The target was a helix-turn-helix transcriptional regulator from Deinococcus, and the binder was an antibody Fv.

Target sequence: MSVKRRSSALSIQEVQYLERLGAHIRALRQAHELGLDELADRAGLHRTHLWKIEKGQLNAGAISYVRLASQLGVAPGELFPAFPLPPDQAQREPS

Starting design: VH: EVQLVESGGGLVQPGGSLRLSCAASGYTFTDAIINWVRQAPGKGLEWMGWIDTYDGSPIYADSVKGRFTFSLDTSKSTAYLQMNSLRAEDTAVYYCARDNFDDTLDYWGQGTLVTVSS VL: DIQMTQSPSSLSASVGDRVTITCKASQNINNYLAWYQQKPGKAPKALIYSSSNLQSGVPYRFSGSGSGTDFTLTISSLQPEDFATYYCQQAWSPSFTFGQGTKVEIK

Predicted complex (target, then binder):
């Protein structure tokens, strides 16, 4: 399968991966009963950046995710969904 | 305790301008996003956009881009909606509403009526 | 823009009935869906966030479900005070959109 058009950054599979990563971060934040603004402040992130991260609409730098993992009380690897690439049919864990 | 109070509505002629205010109290103003939503008489809700109260960054709905501008006075915990080149179809009740980054408008003002009529 | 289509546009039901309102998104919005109740002459009131979570103070007879493109608001036993118009709203896009509303009439 070839890329149909060169986008500025990401493939469809990479977009789906970021959506899963973001959803996991949101679920952890909500489980800790943290407001988005509070988590962003603790992690040294702009709050609109965290808001986009949770939706998978921002491909942040690795250090941003490390900081989020630290504030959420998980190891950095625990934050990231399983690899290899996400399955063709996504299974969503609702939060 | 959280309150949002809109003001500044009234009767205006087509092509005119009007500035609405949304005064917030009962929370730290810069901790939430302020949304503007309007409702024409007998019609549904129309989202108009929001402004991030921390840095003033706005997002506008296509229907109001270019004619309406959001702004803030954080020292007064107040958001403003500047409406220019008003048309009859802009006649509506205008609400401001808070999003505490939960992707839901959890507190709304009472609304202020703008009537655009010749 | 993400279009939100509600069904039905209006309904009449008796006290005690189970009422179901649906909302369909024009694209996948995950669970970024809120529900609002609006009574005549009043501002809307948030009922449900993130598709299925009740806002504080909302009676348990209200519930929300769905993800992706198809969402449902259910009132398990309709009460007289539930006469209102109900709106869904997507929050997936930074540009939010509302459904057109569903008017619920008692009787």

The site lay mostly on the target's helices, taking in E19, R20, A23, R26, R29, Q30, L36, R47, T48, H49, W51, K52 and K55, along with the loop residues G35, H46, Q57 and A90. All structures here were modeled, and every effect on binding is a prediction drawn from them, not a measurement.

Numbering runs sequentially along each chain, not by an antibody scheme. Binder residues are marked VH or VL, and unmarked residues belong to the target. In each round, a script made changes to the working design, the best one found up to then.

## Round 1: VH T30Y and VL Y32D

These changes fell in CDR-H1 and CDR-L1. The starting design had no reliable placement on the target, so neither old residue had assignable contacts. Affinity was expected to stay about the same, and the starting design was retained. The variant could not be placed reliably either.

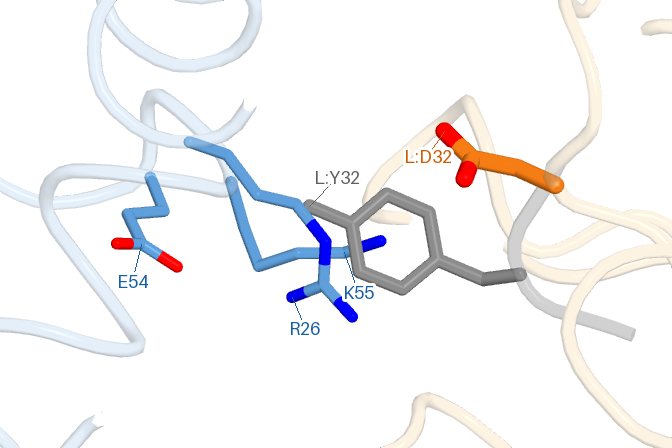
VL Y32D with target R26, E54 and K55; close-ups show the old side chain in gray, the new one in orange and target residues in blue. Each close-up shows one of several predicted models, with close polar atoms joined by dashes; the discussion ignores those that don't recur across predictions.

## Round 2: VL P94A

Alanine replaced a CDR-L3 proline whose contacts were likewise unknown. This was expected to enhance affinity greatly, and the variant became the working design. The Fv now took a defined position, with VL A94 resting against Q57. Proline constrains the backbone, so removing it may have let the loop adopt a shape that fitted the target.

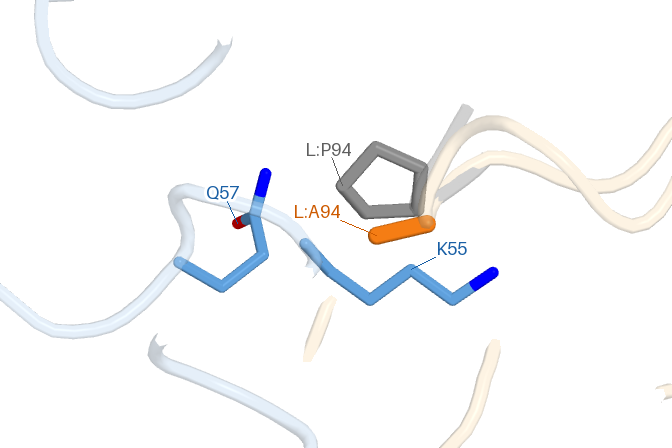
VL P94A with target K55 and Q57.

## Round 3: VH D103G and VL W92Y

VH D103 in CDR-H3 had formed a salt bridge with R26, while VL W92 in CDR-L3 lay against A23. The pair was expected to reduce affinity sharply and was dropped. No dependable binding arrangement remained. Losing the charge pair or loosening CDR-H3 with glycine could have contributed, but neither change was tested alone.

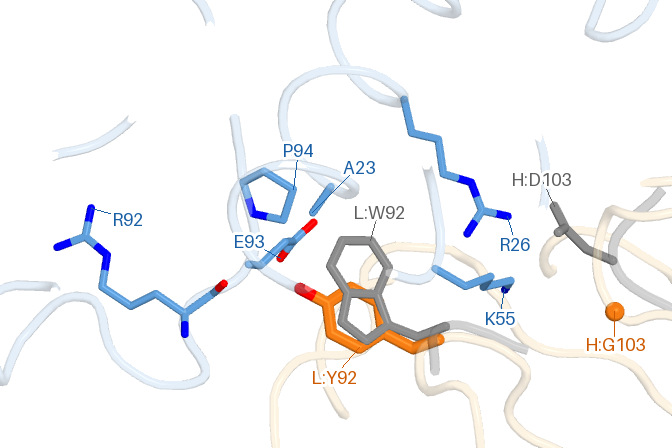
VL W92Y and VH D103G with target A23, R26 and K55.

## Round 4: VH Y54G/N100D/F101G

In CDR-H2, VH Y54 had contacted H46, T48 and H49. In CDR-H3, VH N100 hydrogen-bonded to R47, and VH F101 sat among L36, R47, T48 and W51. A large reduction in affinity was expected, so the working design stood. The Fv's position became uncertain, perhaps because removing two aromatic rings at once took away too much packing.

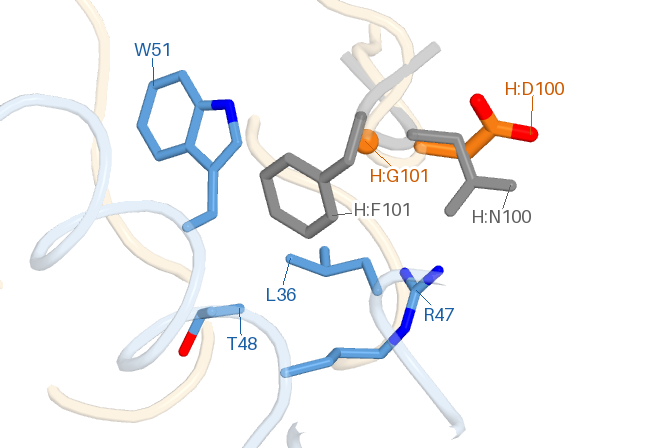
VH N100D/F101G with target L36, R47, T48 and W51.

## Round 5: VH F101L and VL A91E

VH F101 had covered the patch of L36, R47, T48 and W51, and VL A91 in CDR-L3 made a backbone hydrogen bond to K55. Together the changes were expected to enhance affinity, and both were carried forward. The new residues kept the same partners, so the contacts did not explain the gain. Leucine may have fitted more easily, or glutamate may have complemented the site's positive charge.

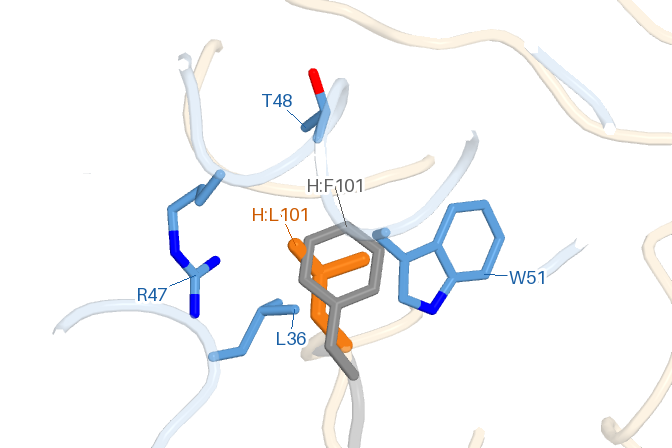
VH F101L with target L36, R47, T48 and W51.

## Round 6: VH I33A/Y54W

VH I33 in CDR-H1 had leaned on T48 and W51, and VH Y54 on H46 and H49. Expected to reduce affinity greatly, this combination was set aside. The model gave no trustworthy placement. Alanine may have left a gap over W51, or tryptophan may have crowded the histidines.

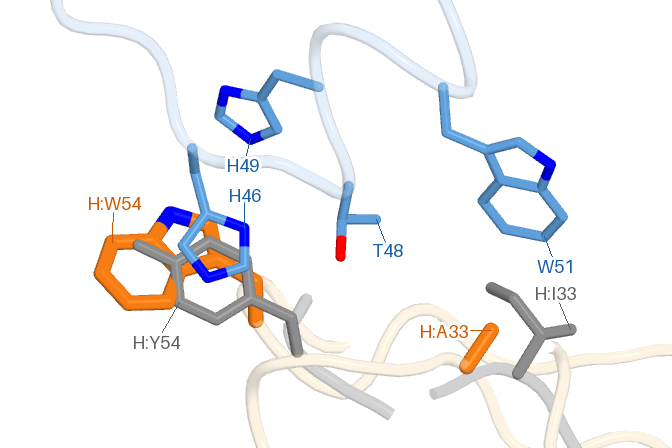
VH I33A/Y54W with target H46, T48, H49 and W51.

## Round 7: VH L101E and VL A94Q

VH L101 had touched L36, R47, T48 and W51, and VL A94 had touched Q57. The changes were expected to reduce affinity steeply and were not kept. The complex lost its defined arrangement. A carboxylate beside the nonpolar L36 and W51 was plausibly costly, though the bulkier glutamine could also have interfered.

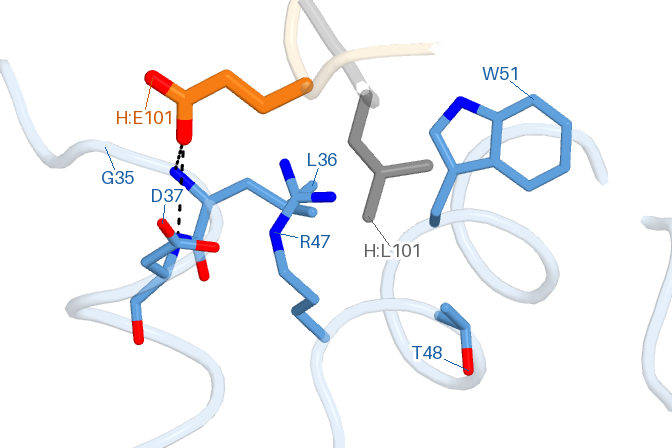
VH L101E with target L36, R47, T48 and W51.

## Round 8: VH Y54K/L101G

The tyrosine had packed against H46 and H49, and the leucine against the patch around L36 and W51. Reduced affinity was expected, and the working design stayed. The Fv shifted: VH K54 formed a salt bridge with D41, and VH G101 made a backbone-to-backbone hydrogen bond with L36. These apparently did not offset the lost contacts, which included those of VH D31 with R47 and VH I33 with T48.

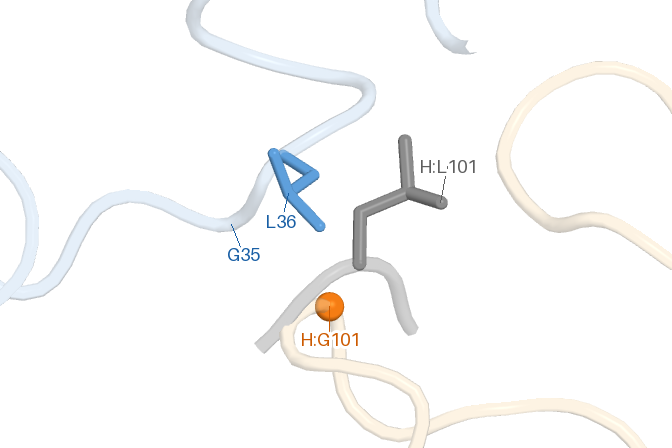
VH L101G with target G35 and L36.

## Round 9: VH D31F/Y54H

VH D31 in CDR-H1 had held R47 through packing and a backbone hydrogen bond, while VH Y54 met H46 and H49. This pair was expected to reduce affinity greatly and was discarded. In a shifted complex, VH F31 kept the backbone bond and touched D37, and VH H54 lay on R47. New polar contacts appeared, but VH I33 and VH D52 lost contacts with T48, as did VH W50 with K52, which probably mattered more.

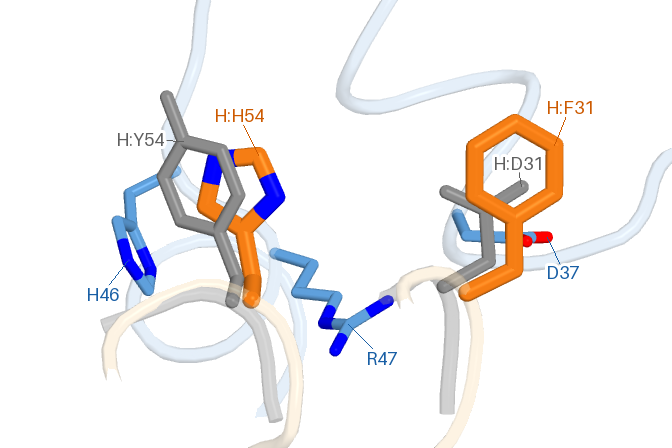
VH D31F/Y54H with target D37, H46 and R47.

## Round 10: VH D55Y and VL Y32E

VH D55 in CDR-H2 had a hydrogen bond to H49 and a salt bridge with K52. VL Y32 lay along R26 and hydrogen-bonded to it and Q30. The changes were expected to reduce affinity, and neither was adopted. VL E32 formed salt bridges with R26 and K55, but VH Y55 kept only the H49 bond. Neighboring contacts with T48 and K52 also disappeared, suggesting that the VH losses outweighed the new charge pairs.

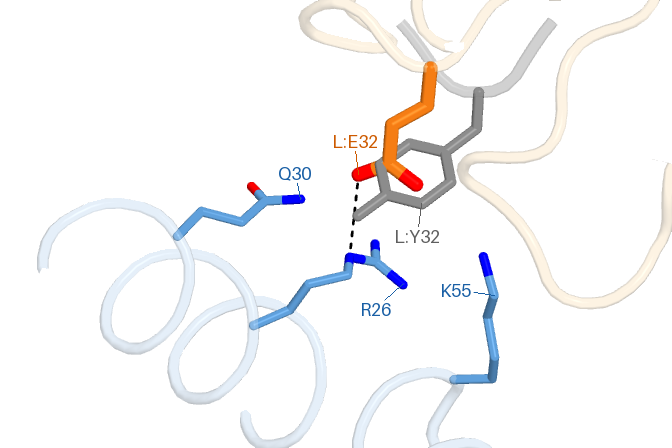
VL Y32E with target R26, Q30 and K55.

## Round 11: VH D55E and VL Q27N

VH D55 had engaged H49 and K52, whereas VL Q27 in CDR-L1 only grazed Q91. A reduction in affinity was expected, leaving the working design in place. VH E55 kept both partners, and VL N27 made no stable contact. The longer acid may have displaced its neighbors, since VH I33 and VH D52 lost contacts with T48 and VH S57 lost its bond to K52.

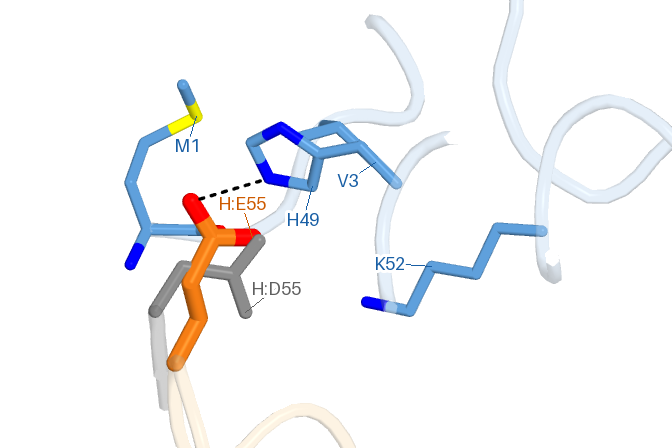
VH D55E with target H49 and K52.

## Round 12: VH Y54N/D55Y and VL Y32F

The two VH residues had between them contacted H46, H49 and K52, and VL Y32 had contacted R26 and Q30. This set was expected to reduce affinity sharply and was rejected. The Fv could no longer be placed with confidence. Altering adjacent CDR-H2 contact residues, including an acid paired with K52, was a plausible but unisolated cause.

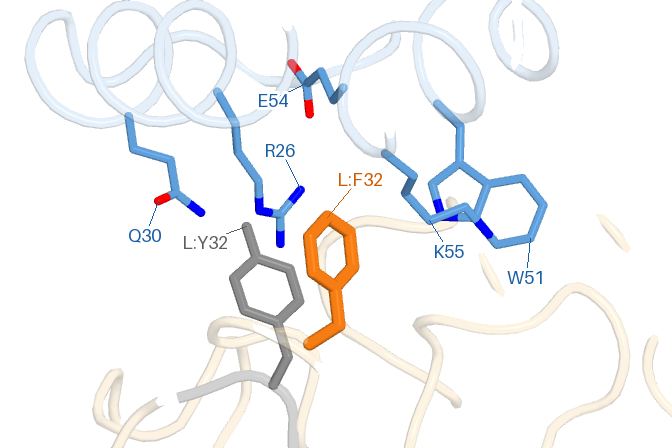
VL Y32F with target R26, Q30 and K55.

## Round 13: VH T30L/A32N

In CDR-H1, VH T30 had brushed H46 and T48, and VH A32 had brushed T48. Expected affinity was essentially unchanged, so the changes were not kept. VH L30 made a backbone hydrogen bond to H46, VH D31 also bonded to H46, and VH N32 barely reached R47 and T48. Such bonds at the rim may have offered little over bonds to water.

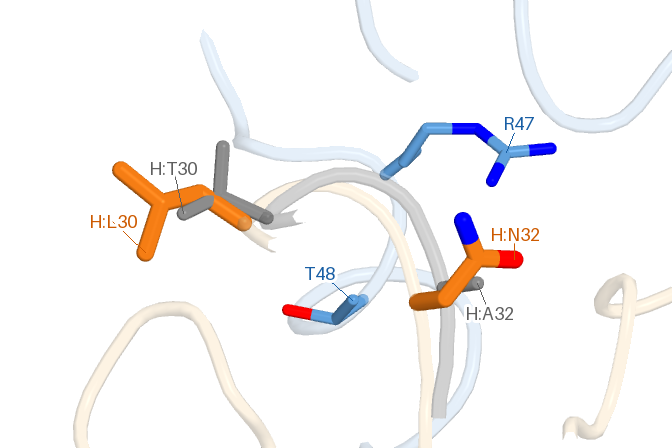
VH T30L/A32N with target R47 and T48.

## Round 14: VH S57D and VL Y32F/W92Y

VH S57 in CDR-H2 had hydrogen-bonded to K52, and VL Y32 to R26 and Q30. VL W92 lay against A23 and R26, with a backbone bond to the latter. The three changes were expected to enhance affinity and entered the working design. VH D57 now formed a salt bridge with K52, VL F32 packed against A23 and R26, and VL Y92 against E19 and A23. The added charge pair, a better aromatic fit on that helix, or both could have been responsible.

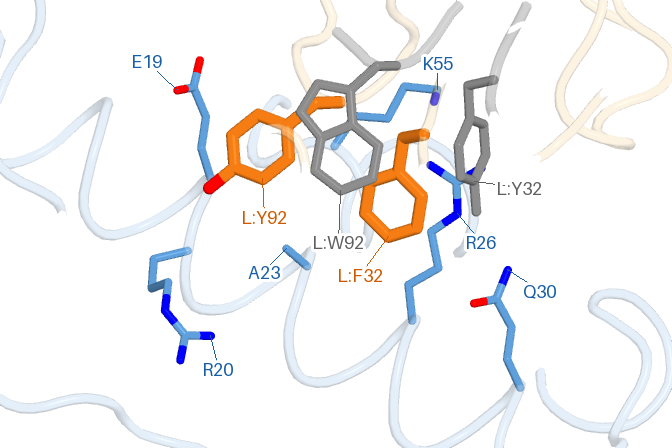
VL Y32F/W92Y with target E19, A23, R26 and Q30.

## Round 15: VH D31S/L101G

VH D31 had contacted R47, and VH L101 had covered L36, R47, T48 and W51. Little difference in affinity was expected, and the working design remained. VH S31 kept the backbone bond to R47, while VH G101 only skimmed L36 and W51. VH D102 gained a salt bridge with R29 as VH D103 lost its own with R26. This exchange, or the serine, may have compensated for the missing leucine.

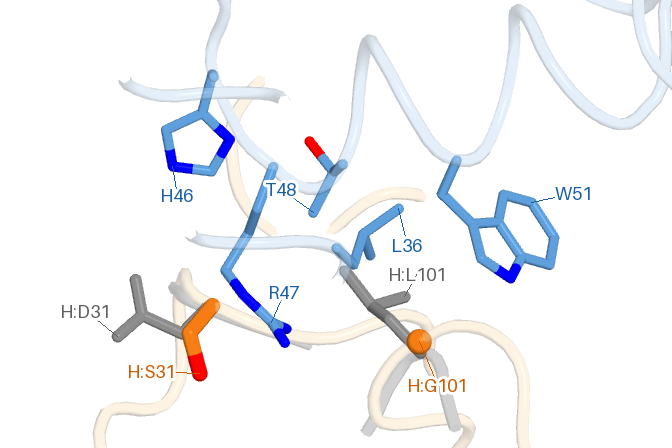
VH D31S/L101G with target L36, R47, T48 and W51.

## Round 16: VL N30Y

VL N30 in CDR-L1 had made only glancing contact with A23. Tyrosine was expected to leave affinity about level and was not adopted. It hydrogen-bonded to R20 and lay against R20 and A23, so the added contacts did not account for the flat result.

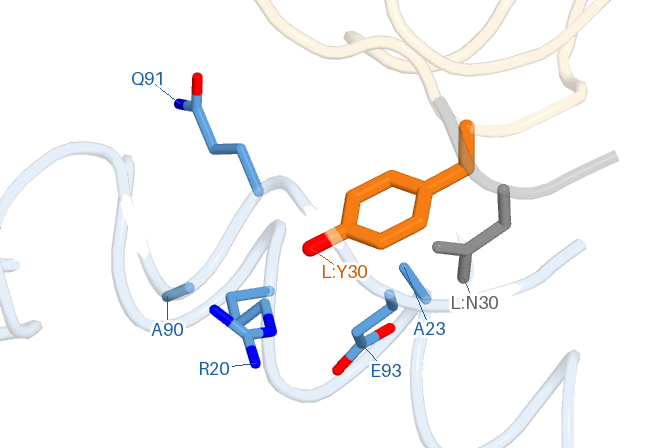
VL N30Y with target R20 and A23.

## Round 17: VH D31S/A32H

VH D31 had packed against R47 and bonded to it through the backbone, while VH A32 scarcely met T48. Enhanced affinity was expected, and both changes were kept. VH S31 retained the backbone bond, and VH H32 lightly touched R47 and T48. In CDR-H3, VH L101 gained a backbone hydrogen bond to W51, and VH D102 gained a salt bridge with R29 and a bond to the L36 backbone, although VH D103 lost its bridge with R26. The benefit therefore seemed indirect, perhaps through repositioning of that loop.

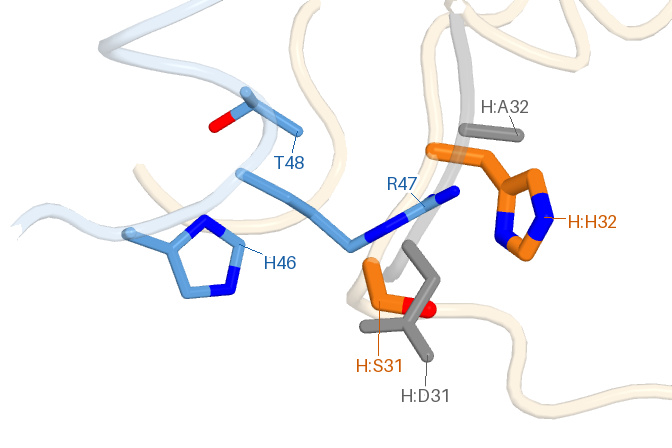
VH D31S/A32H with target H46, R47 and T48.

## Round 18: VL N28E

VL N28 in CDR-L1 had just reached A90. No appreciable effect on affinity was expected, and the change was left out. VL E28 found no lasting partner, although VL S50 gained a hydrogen bond to Q30. The position was probably too peripheral for its charge to matter.

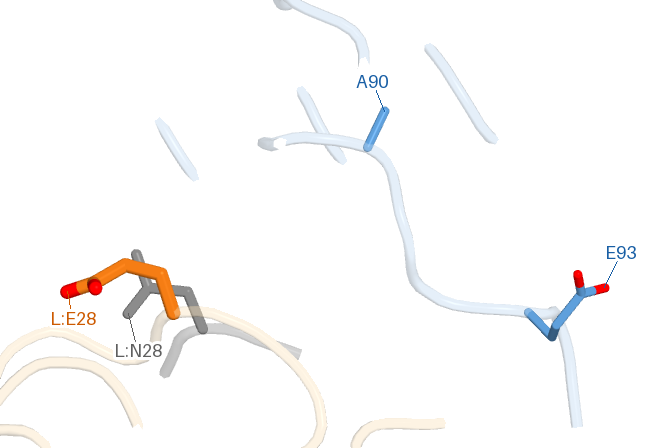
VL N28E with target A90 and E93.

## The final design and what the predictions favored

The best design came from round 17 and carried VH D31S/A32H/S57D/F101L and VL Y32F/A91E/W92Y/P94A. Together these changes were expected to enhance affinity greatly over the start, and the interface was modeled with confidence.

Final design: VH: EVQLVESGGGLVQPGGSLRLSCAASGYTFTSHIINWVRQAPGKGLEWMGWIDTYDGDPIYADSVKGRFTFSLDTSKSTAYLQMNSLRAEDTAVYYCARDNLDDTLDYWGQGTLVTVSS VL: DIQMTQSPSSLSASVGDRVTITCKASQNINNFLAWYQQKPGKAPKALIYSSSNLQSGVPYRFSGSGSGTDFTLTISSLQPEDFATYYCQQEYSASFTFGQGTKVEIK

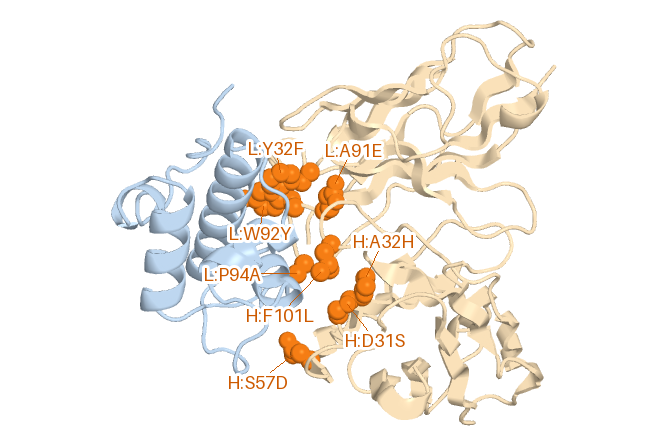
The whole final complex, with the target in pale blue, the binder in pale orange and side chains that differ from the start as orange spheres.

The predictions favored short acidic side chains facing particular basic residues: VH D52, VH D55 and VH D57 around K52, and VH D102 at R29. They also favored nonpolar cover for W51, supplied by VH I33, VH W50, VH L101 and VL F96. Aromatic rings served on either side, with VH Y54 against H46 and H49, and VL F32 and VL Y92 along the helix bearing E19, A23 and R26. Backbone hydrogen bonds from VH S31 to R47 and VL E91 to K55 added to the hold. Alanine in place of proline at VL 94, beside Q57, was the only predicted gain traced to a single change.

The predictions argued against replacing VH Y54 or VH D55, even with glutamate at the latter, although these were always changed alongside other residues. Combinations that shrank VH I33, put glycine at VH 103 or placed an acid at VH 101 also fared poorly, whereas glycine at VH 101 was tolerated in one setting. Extra contacts at the rim brought little predicted benefit, and new salt bridges did not rescue variants that had given up contacts with T48 and K52.